Designing a nanobody against a Chitinophagaceae WYL domain-containing protein

The surface this nanobody covers is a set of strands and adjoining loops, where exposed leucine and valine side chains lie beside charged arginines and glutamates. It belongs to a WYL domain-containing protein from unclassified Chitinophagaceae, and the sequence used may be just one domain of that protein.

Target sequence: MHLEFSRMVQFSLLVKAGNRVREFNFRKLRNPGEEQLTVNVCDERGDRILFDMHKRDGNWRIAAAGLPPWITQSEEQIRSAVEQELTRW

Starting nanobody: QVQLVESGGGLVQAGGSLRLSCAASGFLFRSHVMAWYRQAPGKEREWVAAIGRPSTLTKYADSVKGRFTISRDNAKNTVYLQMNSLKPEDTAVYYCYVEVGGDYWGQGTQVTVSA

Folding the sequences together gives this model.
């Protein structure tokens, strides 16, 4: 099916994660009853780190374990940027 | 390999403007986030602005928002920082930065804003 744009959105945000500003890339999944984002970000070696975020109690939260500290410690900054971007839709 | 060369710094009176340039080479410029940092005497280096792969994806430190504009020219492999309404607290060495398998910094360009 060629018409999935109403439920599939891709966007990028710059987030200050630690002392570095990194480009986080988001894809919103087609699940209207359960809000979910697939996220990727490039690490310092050039490898892509993939993880999910879920909206729980009105807040976007990281839904993965074993992520580098510069991601997990930046959850609030990531959440704030995502929430700000999504309110513009 | 990776090289970043800043230029455009100088001495300017408060309220004035400067445009910094950073010529980049040795990596695929258009595929990387570029950033500006600054370091004032006796202070830690601080982030100023960043620009993503799309030239419209920008972010600024609160202290410079509305006064500074970051931009990039992918054809010239150059990132710019237009600094308007300069204040004495903007006095610092300004560094261009990229992360390409490691941290790479330019040599810096001095900006001095006199009262």
């Amino acid at each position: 099916m060629h018409l999935e744009f109403s439920r599939m959105v891709q966007f990028s945000l710059l987030v200050k994660a630690g002392n570095r500003v990194r480009e986080f890339n988001f894809r919103k999944l087609r699940n209207p009853g359960e809000e979910q984002l697939t996220v990727n970000v490039c690490d310092e070696r050039g490898d892509r780190i993939l993880f999910d975020m879920h909206k729980r109690d009105g807040n976007w939260r990281i839904a993965a374990a074993g992520l580098p500290p510069w991601i997990t410690q930046s959850e609030e900054q990531i959440r704030s940027a995502v929430e700000q971007e999504l309110t513009r839709w | 390999q990776v090289q970043l060369v800043e230029s455009g710094g100088g001495l300017v009176q408060a309220g004035g403007s400067l445009r910094l340039s950073c010529a980049a080479s040795g990596f695929l410029f258009r595929s990387h986030v570029m950033a500006w940092y600054r370091q004032a005497p006796g202070k830690e280096r601080e982030w100023v602005a960043a620009i993503g792969r799309p030239s419209t994806l920008t972010k600024y430190a609160d202290s410079v928002k509305g006064r500074f504009t970051i931009s990039r020219d992918n054809a010239k492999n150059t990132v710019y920082l237009q600094m308007n309404s300069l204040k004495p607290e903007d006095t610092a060495v300004y560094y261009c930065y990229v992360e390409v398998g490691g941290d790479y910094w330019g040599q810096g360009t001095q900006v001095t804003v006199s009262a």

Residues are numbered sequentially along each chain, not by an antibody scheme. All structures and binding effects here are computed, and experiments would be needed to confirm them.

At the start, the binder's CDR1, CDR2 and nearby framework lie over the target's Leu14, Val21 and Glu23, while CDR3 meets the target's Arg20, Arg22 and Glu44. Each variant is made by mutating the best design so far, which is initially the starting nanobody.

Variant 1. Binding after alanine 50 to phenylalanine, arginine 53 to asparagine and aspartate 103 to alanine is predicted to be far worse than that of the starting design. The variant cannot be placed reliably on the target, so only the old contacts can guide us. The binder's Ala50 rests against target Val21, while its Arg53 and Asp103 form salt bridges with target Glu23 and Arg20, respectively. Crowding or lost charge pairing could be responsible.

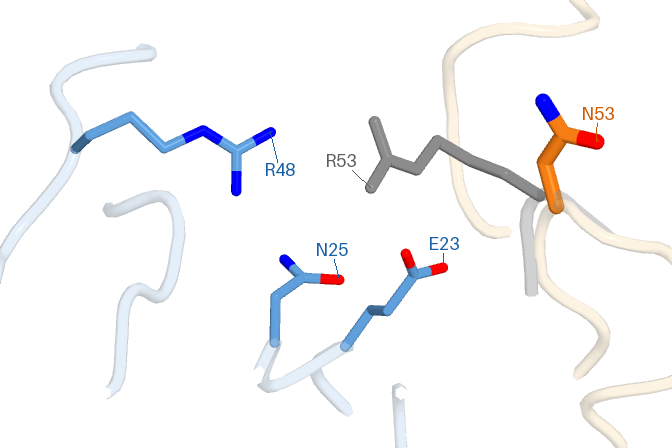
Arginine 53 to asparagine, overlaid on the earlier pose near target Glu23, Asn25 and Arg48, with the old side chain gray, the new one orange and target residues blue. These views use one predicted model apiece and draw its polar contacts as dashes; a bond that most other predictions lack is treated as absent in the text.

Variant 2. With arginine 53 to asparagine and threonine 58 to tryptophan, the binder is expected to rank far below the best design so far. Again no dependable pose emerges. Besides its salt bridge, the binder's Arg53 lies along target Glu23 and hydrogen-bonds to target Asn25, work that a short, neutral asparagine probably cannot take over. The binder's Thr58 only grazes target Leu14, but a bulky tryptophan there may add its own trouble.

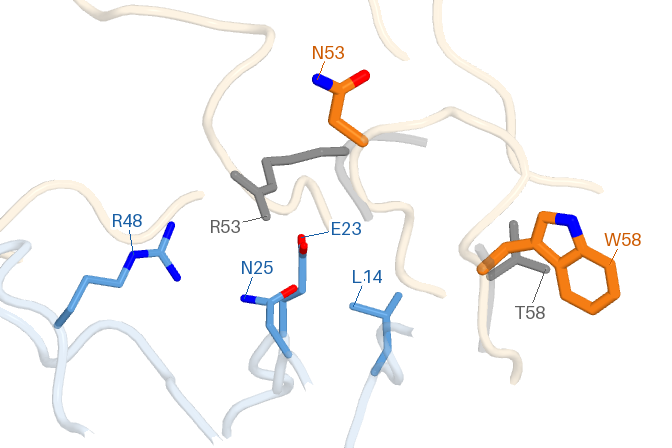
Arginine 53 to asparagine and threonine 58 to tryptophan, with target Leu14, Glu23, Asn25 and Arg48.

Variant 3. For binding to the target, glycine 52 to serine with threonine 56 to serine is predicted to be very harmful. The model finds no convincing placement, and the old contacts do little to explain why: the binder's Gly52 just brushes target Leu14 and Glu23, and its Thr56 makes no lasting contact. Glycine allows tight spacing and unusual backbone angles, either of which CDR2 may need.

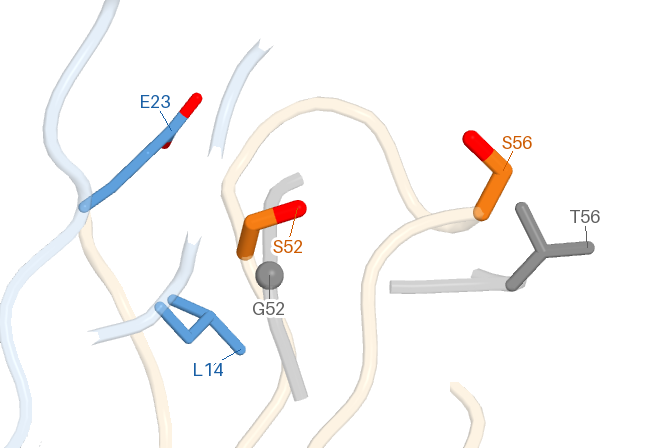
Glycine 52 to serine and threonine 56 to serine, with target Leu14 and Glu23.

Variant 4. Mutating glycine 52 to phenylalanine and tyrosine 97 to phenylalanine sharply reduces predicted affinity and leaves the pose uncertain. The binder's Tyr97 lies against target Arg20 and hydrogen-bonds to it; phenylalanine keeps the ring but lacks the hydroxyl. At binder position 52, a large ring may not fit beside target Leu14 and Glu23.

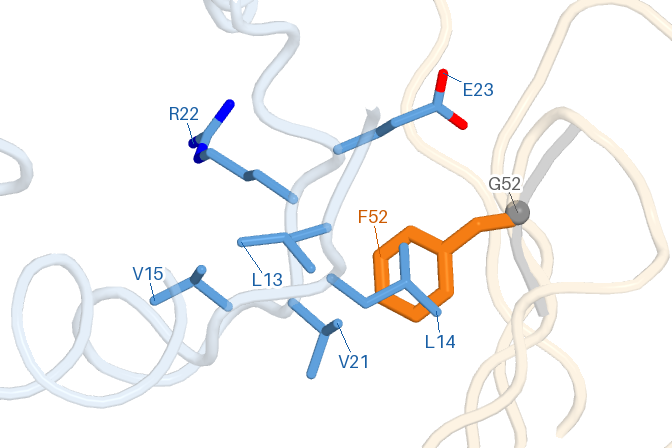
Glycine 52 to phenylalanine, overlaid on the earlier pose among target residues including Leu14, Val21 and Glu23.

Variant 5. Binding after valine 33 to histidine and glycine 102 to leucine is modelled as far worse than that of the best design so far. No trustworthy complex is found. The binder's Val33 nestles against target Leu14 and Glu23, where a larger, polar ring may fit poorly. Its Gly102 makes a backbone-to-backbone hydrogen bond with target Glu44, which leucine could disturb by reshaping the loop.

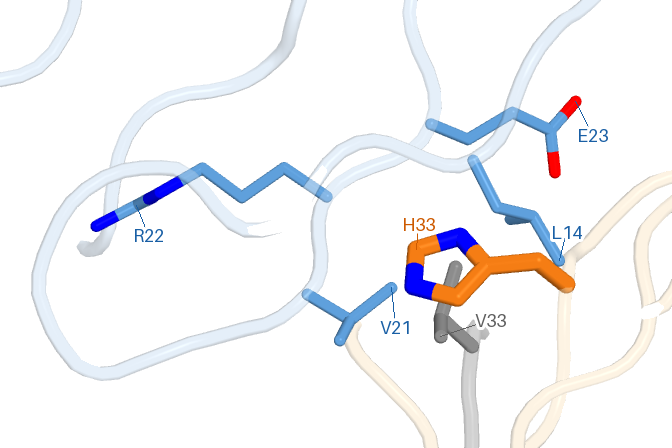
Valine 33 to histidine, with target Leu14, Val21, Arg22 and Glu23.

Variant 6. With alanine 50 to aspartate, glutamate 99 to aspartate and glycine 101 to tryptophan, the binder is predicted to rank far below the best design so far. Its position on the target is unresolved. Aspartate 50 would bring a charge against the target's nonpolar Val21, and shortening the binder's Glu99 could strain its salt bridge with target Arg22. Tryptophan may also upset the backbone hydrogen bond between binder Gly101 and target Glu44.

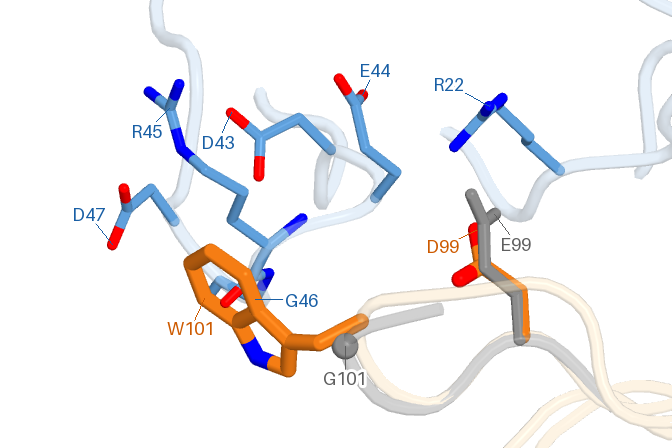
Glycine 101 to tryptophan and glutamate 99 to aspartate, overlaid on the earlier pose near target Arg22 and Asp43 through Asp47.

Variant 7. The combination of leucine 57 to glutamine, threonine 58 to methionine and glycine 101 to tyrosine is computed to be very damaging to binding. It yields no reliable pose. The binder's Leu57 spreads across target Ser12, Leu13, Leu14 and Glu23, and a polar glutamine would plausibly cover those leucines less well. The other two mutations cannot be cleared of blame, however.

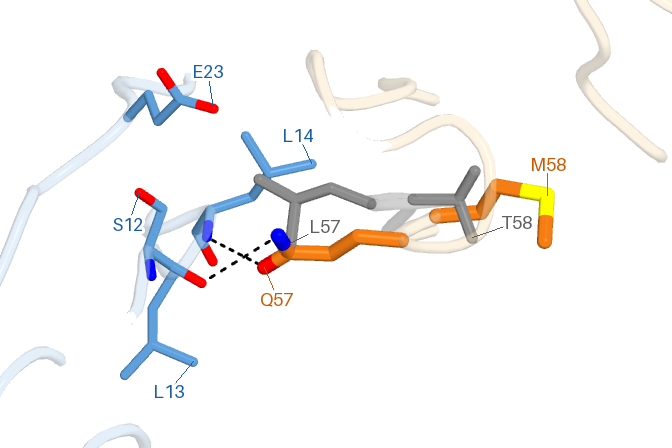
Leucine 57 to glutamine and threonine 58 to methionine, with target Ser12, Leu13, Leu14 and Glu23.

Variant 8. Changing glycine 52 to valine and tyrosine 97 to lysine greatly lowers expected affinity, and the model cannot settle on a binding mode. Lysine replaces the binder's aromatic partner for target Arg20 with a positive charge that could repel it. Valine adds a branched side chain at binder position 52, where space may be scarce.

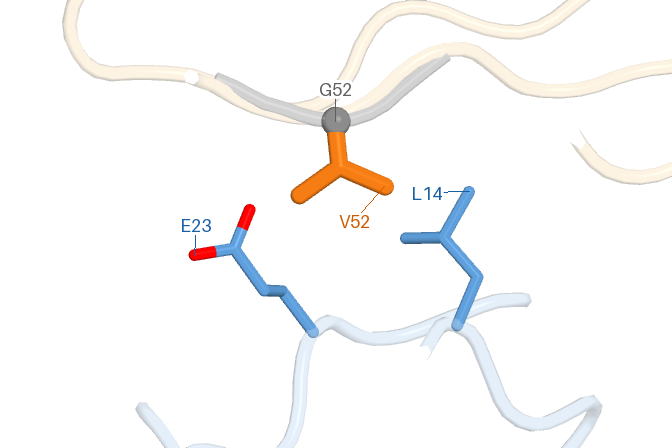
Glycine 52 to valine, overlaid on the earlier pose beside target Leu14 and Glu23.

Variant 9. Binding after glycine 52 to aspartate and aspartate 103 to tyrosine is predicted to be much weaker than that of the best design so far. The pose is again doubtful. Tyrosine cannot keep the binder's Asp103 salt bridge with target Arg20, while the new aspartate would put a negative charge near target Glu23. Small, large and now charged replacements for binder Gly52 have all fared badly, though never alone.

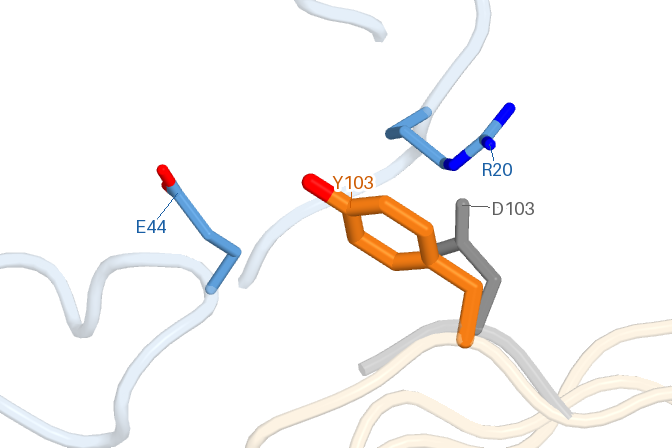
Aspartate 103 to tyrosine, overlaid on the earlier pose near target Arg20 and Glu44.

Variant 10. With glutamate 99 to alanine and glycine 102 to aspartate, the binder is expected to fall far below the best design so far. No credible arrangement on the target appears. Alanine removes the charge that pairs the binder's Glu99 with target Arg22, and aspartate puts an acid where the binder's backbone meets target Glu44. An attraction may thus be traded for a repulsion.

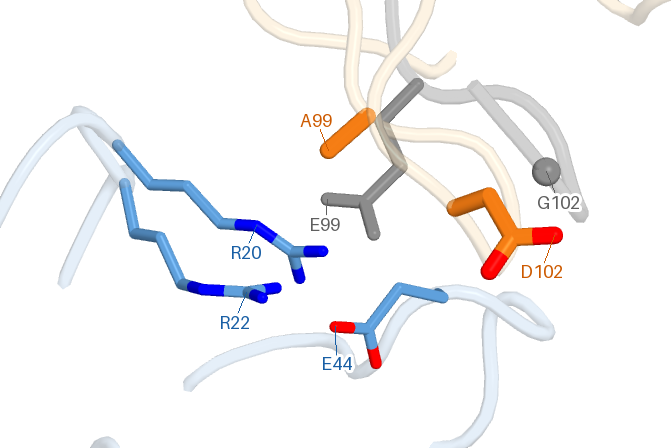
Glutamate 99 to alanine and glycine 102 to aspartate, with target Arg20, Arg22 and Glu44.

Variant 11. For binding, glycine 52 to leucine with glutamate 99 to aspartate is predicted to be strongly harmful, leaving no well-defined complex. Aspartate keeps the charge of the binder's Glu99 but is one carbon shorter and may not reach target Arg22. Because binder Gly52 is replaced too, the need for that extra length remains an inference.

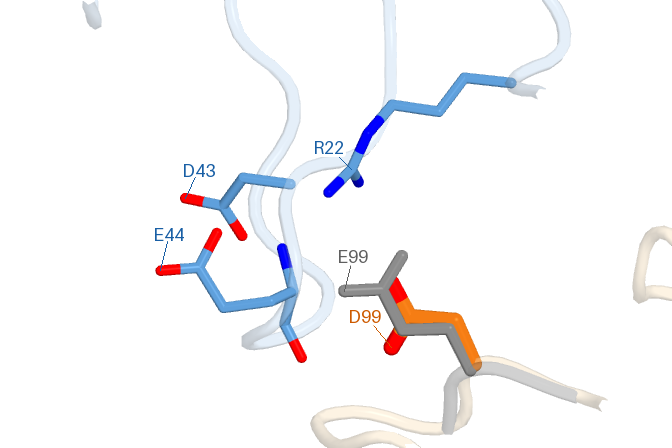
Glutamate 99 to aspartate, overlaid on the earlier pose near target Arg22, Asp43 and Glu44.

Variant 12. Mutating proline 54 to alanine and lysine 59 to leucine enhances predicted affinity. The binder's Lys59 lay against target Leu14, whereas Leu59 reaches both Leu14 and Val21, so a nonpolar side chain appears to suit this patch. The binder's Ala54 gives up proline's faint touch on target Glu23, and its Gly102 loses the backbone hydrogen bond to target Glu44. Leucine is the likelier source of the gain, though it is not tested alone. Both mutations are carried forward in the new best design so far.

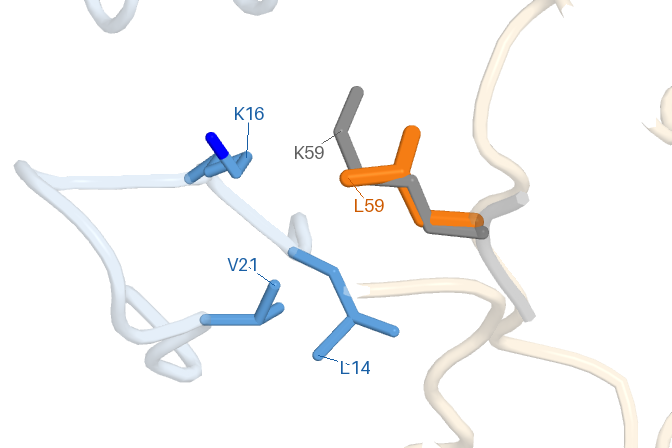
Lysine 59 to leucine, with target Leu14, Lys16 and Val21.

Variant 13. Binding after glycine 101 to alanine and aspartate 103 to serine is predicted to be better than that of the best design so far. Yet both positions lose a bond. The binder's Ala101 only skims target Glu44, Arg45 and Gly46, without glycine's backbone hydrogen bond, and Ser103 has no persistent contact in place of the salt bridge to target Arg20. The compensation seems to come from neighbors: binder Glu99 now pairs with Arg20, and binder Gly102 regains its bond to Glu44. Both mutations are kept.

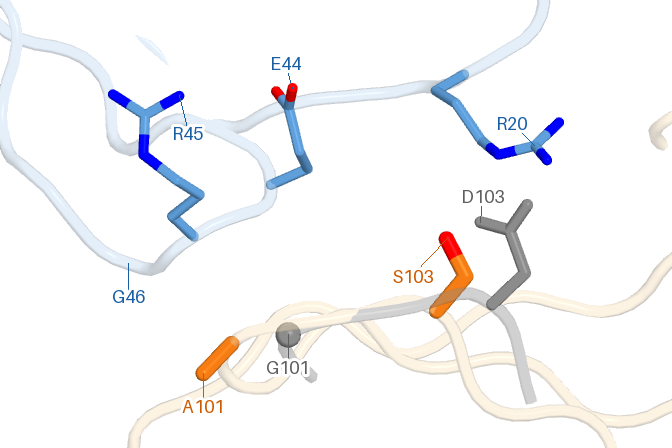
Glycine 101 to alanine and aspartate 103 to serine, with target Arg20, Glu44, Arg45 and Gly46.

Variant 14. With glycine 52 to leucine and glycine 102 to alanine, the binder is computed to rank far below the best design so far. It loses any dependable pose. Leucine may crowd target Leu14 and Glu23, and even alanine's methyl group could disturb the binder's backbone approach to target Glu44. Both glycines look sensitive, but this variant cannot separate them.

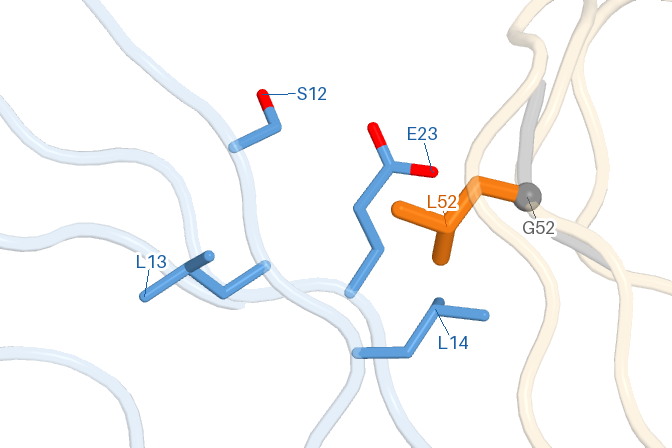
Glycine 52 to leucine, overlaid on the earlier pose beside target Ser12, Leu13, Leu14 and Glu23.

Variant 15. Together, phenylalanine 29 to valine, threonine 56 to aspartate and alanine 101 to histidine are predicted to benefit binding. Binder positions 29 and 56 have no consistent contact before or after, but His101 replaces alanine's glancing touch with a hydrogen bond to the backbone of target Arg45. The binder's Tyr37 and Ser103 also gain hydrogen bonds, to target Arg20 and Glu44 respectively. These gains apparently outweigh binder Glu99 losing its Arg20 salt bridge and sitting close to the like-charged Glu44. All three mutations are carried forward.

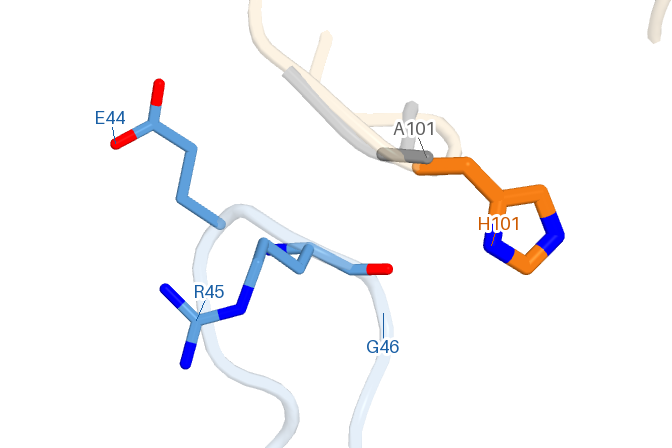
Alanine 101 to histidine, with target Glu44, Arg45 and Gly46.

Variant 16. Changing glutamate 99 to tryptophan and histidine 101 to glutamate greatly reduces predicted affinity. The binder's Trp99 leans on target Arg20 and Glu44 but cannot form the salt bridge to target Arg22. Its Glu101 loses the bond to the target's Arg45 backbone and finds no stable partner, perhaps repelled by Glu44. The disruption spreads: binder Tyr37 loses its hydrogen bonds to target Asn19 and Arg20, and binder Val33 comes away from target Glu23.

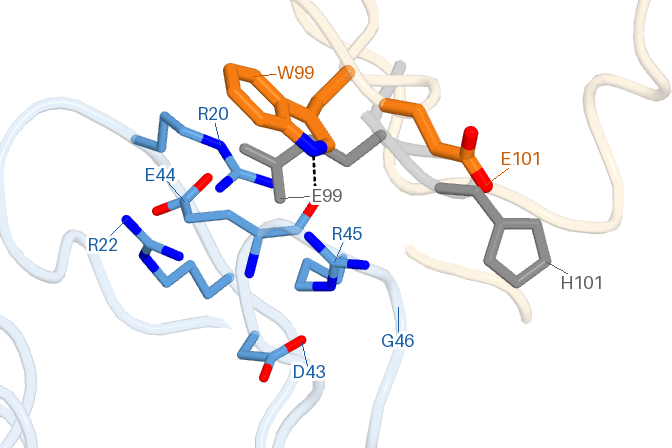
Glutamate 99 to tryptophan and histidine 101 to glutamate, with target Arg20, Arg22 and Asp43 through Gly46.

Variant 17. Binding after leucine 59 to lysine and serine 103 to aspartate is predicted to be far worse than that of the best design so far. Both mutations restore starting residues. The binder's Lys59 still meets target Leu14 but not Val21. Its Asp103 recovers the salt bridge with target Arg20, while serine's hydrogen bond to target Glu44 and binder Tyr37's to Arg20 disappear. A regained salt bridge does not guarantee a better interface.

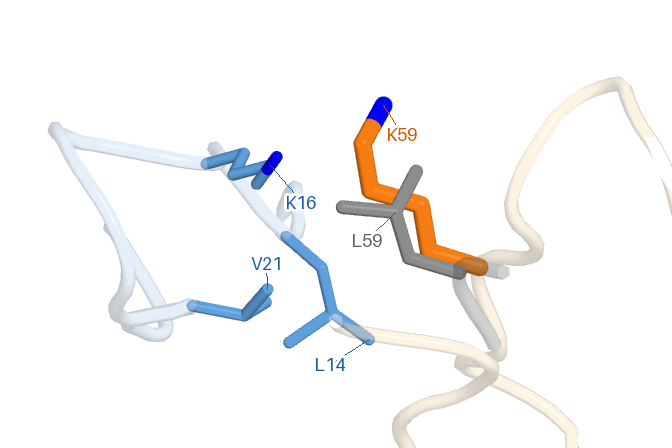
Leucine 59 to lysine, with target Leu14, Lys16 and Val21.

Variant 18. With histidine 101 to glycine and serine 103 to aspartate, the binder is expected to rank below the best design so far. Its Gly101 merely brushes target Glu44 and lacks histidine's bond to the target's Arg45 backbone. Binder Asp103 again pairs with target Arg20, but the hydrogen bonds from binder positions 102 and 103 to Glu44, and from binder Tyr37 to Arg20, are lost. The drop is milder than in variant 17, which shares the aspartate, suggesting that Leu59 matters more than His101.

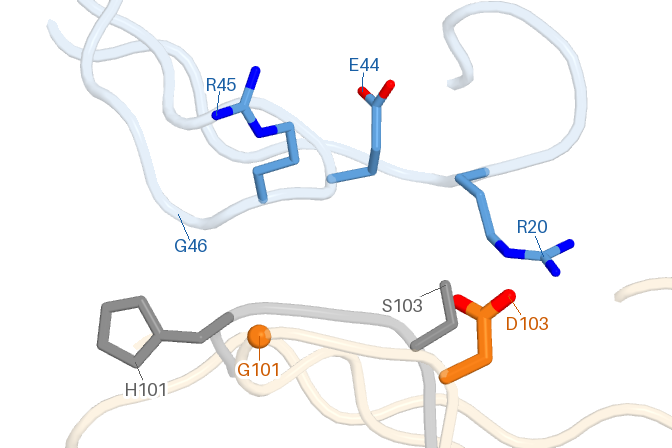
Histidine 101 to glycine and serine 103 to aspartate, with target Arg20, Glu44, Arg45 and Gly46.

Variant 19. For binding, the combination of alanine 50 to aspartate, leucine 59 to tyrosine and glutamate 99 to aspartate is modelled as very harmful. The variant has no reliable placement. The binder's Ala50 and Leu59 both rest on target Val21, which would now face a charge and a bulky ring, while the shortened acid at binder position 99 may fall short of target Arg22.

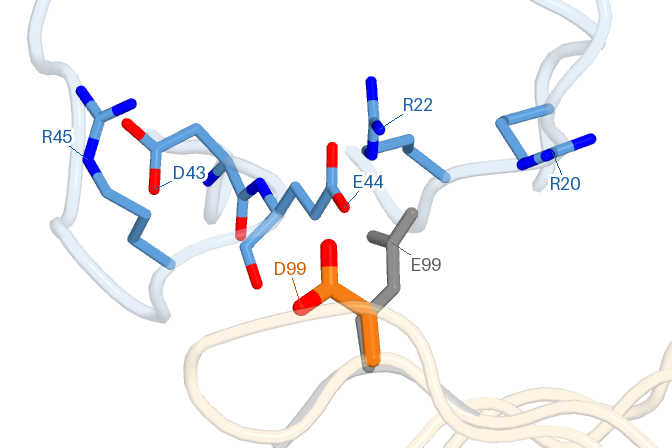
Glutamate 99 to aspartate, overlaid on the earlier pose near target Arg20, Arg22, Asp43, Glu44 and Arg45.

The best design overall is variant 15, which has a confidently modelled interface and is predicted to bind far better than the start. It carries phenylalanine 29 to valine, proline 54 to alanine, threonine 56 to aspartate, lysine 59 to leucine, glycine 101 to histidine and aspartate 103 to serine.

Final nanobody: QVQLVESGGGLVQAGGSLRLSCAASGFLVRSHVMAWYRQAPGKEREWVAAIGRASDLTLYADSVKGRFTISRDNAKNTVYLQMNSLKPEDTAVYYCYVEVHGSYWGQGTQVTVSA

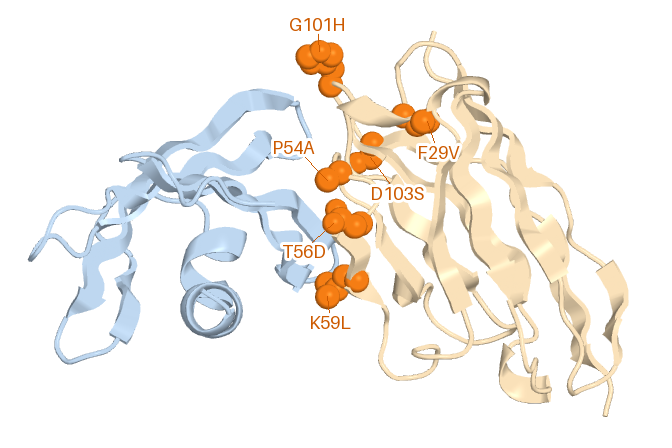
The whole final complex, with the target pale blue, the binder pale orange and side chains that differ from the start as orange spheres.

What does this target want from a binder? Since no mutation is tested alone, the preference at each position is an inference. Over the target's Leu14 and Val21, the predictions favor nonpolar cover from the binder's Val33, Trp47, Ala50, Leu57 and Leu59. Around that patch they favor long, charged partners: binder Arg53 for target Glu23 and binder Glu99 for target Arg22. The target's Arg20 is met by the binder's aromatic Tyr37, Tyr97 and Trp105, with both tyrosines hydrogen-bonding to it. At the target's Glu44 and Arg45, the favored CDR3 offers hydrogen bonds through His101, the Gly102 backbone and a small, neutral Ser103.

The predictions disfavor polar or bulky replacements over the nonpolar patch, shortening or neutralizing binder Arg53 or Glu99, and acids at binder positions 101 to 103, near target Glu44. They also favor leaving the binder's Gly52 and Gly102 alone, since every variant that replaces either loses a dependable pose.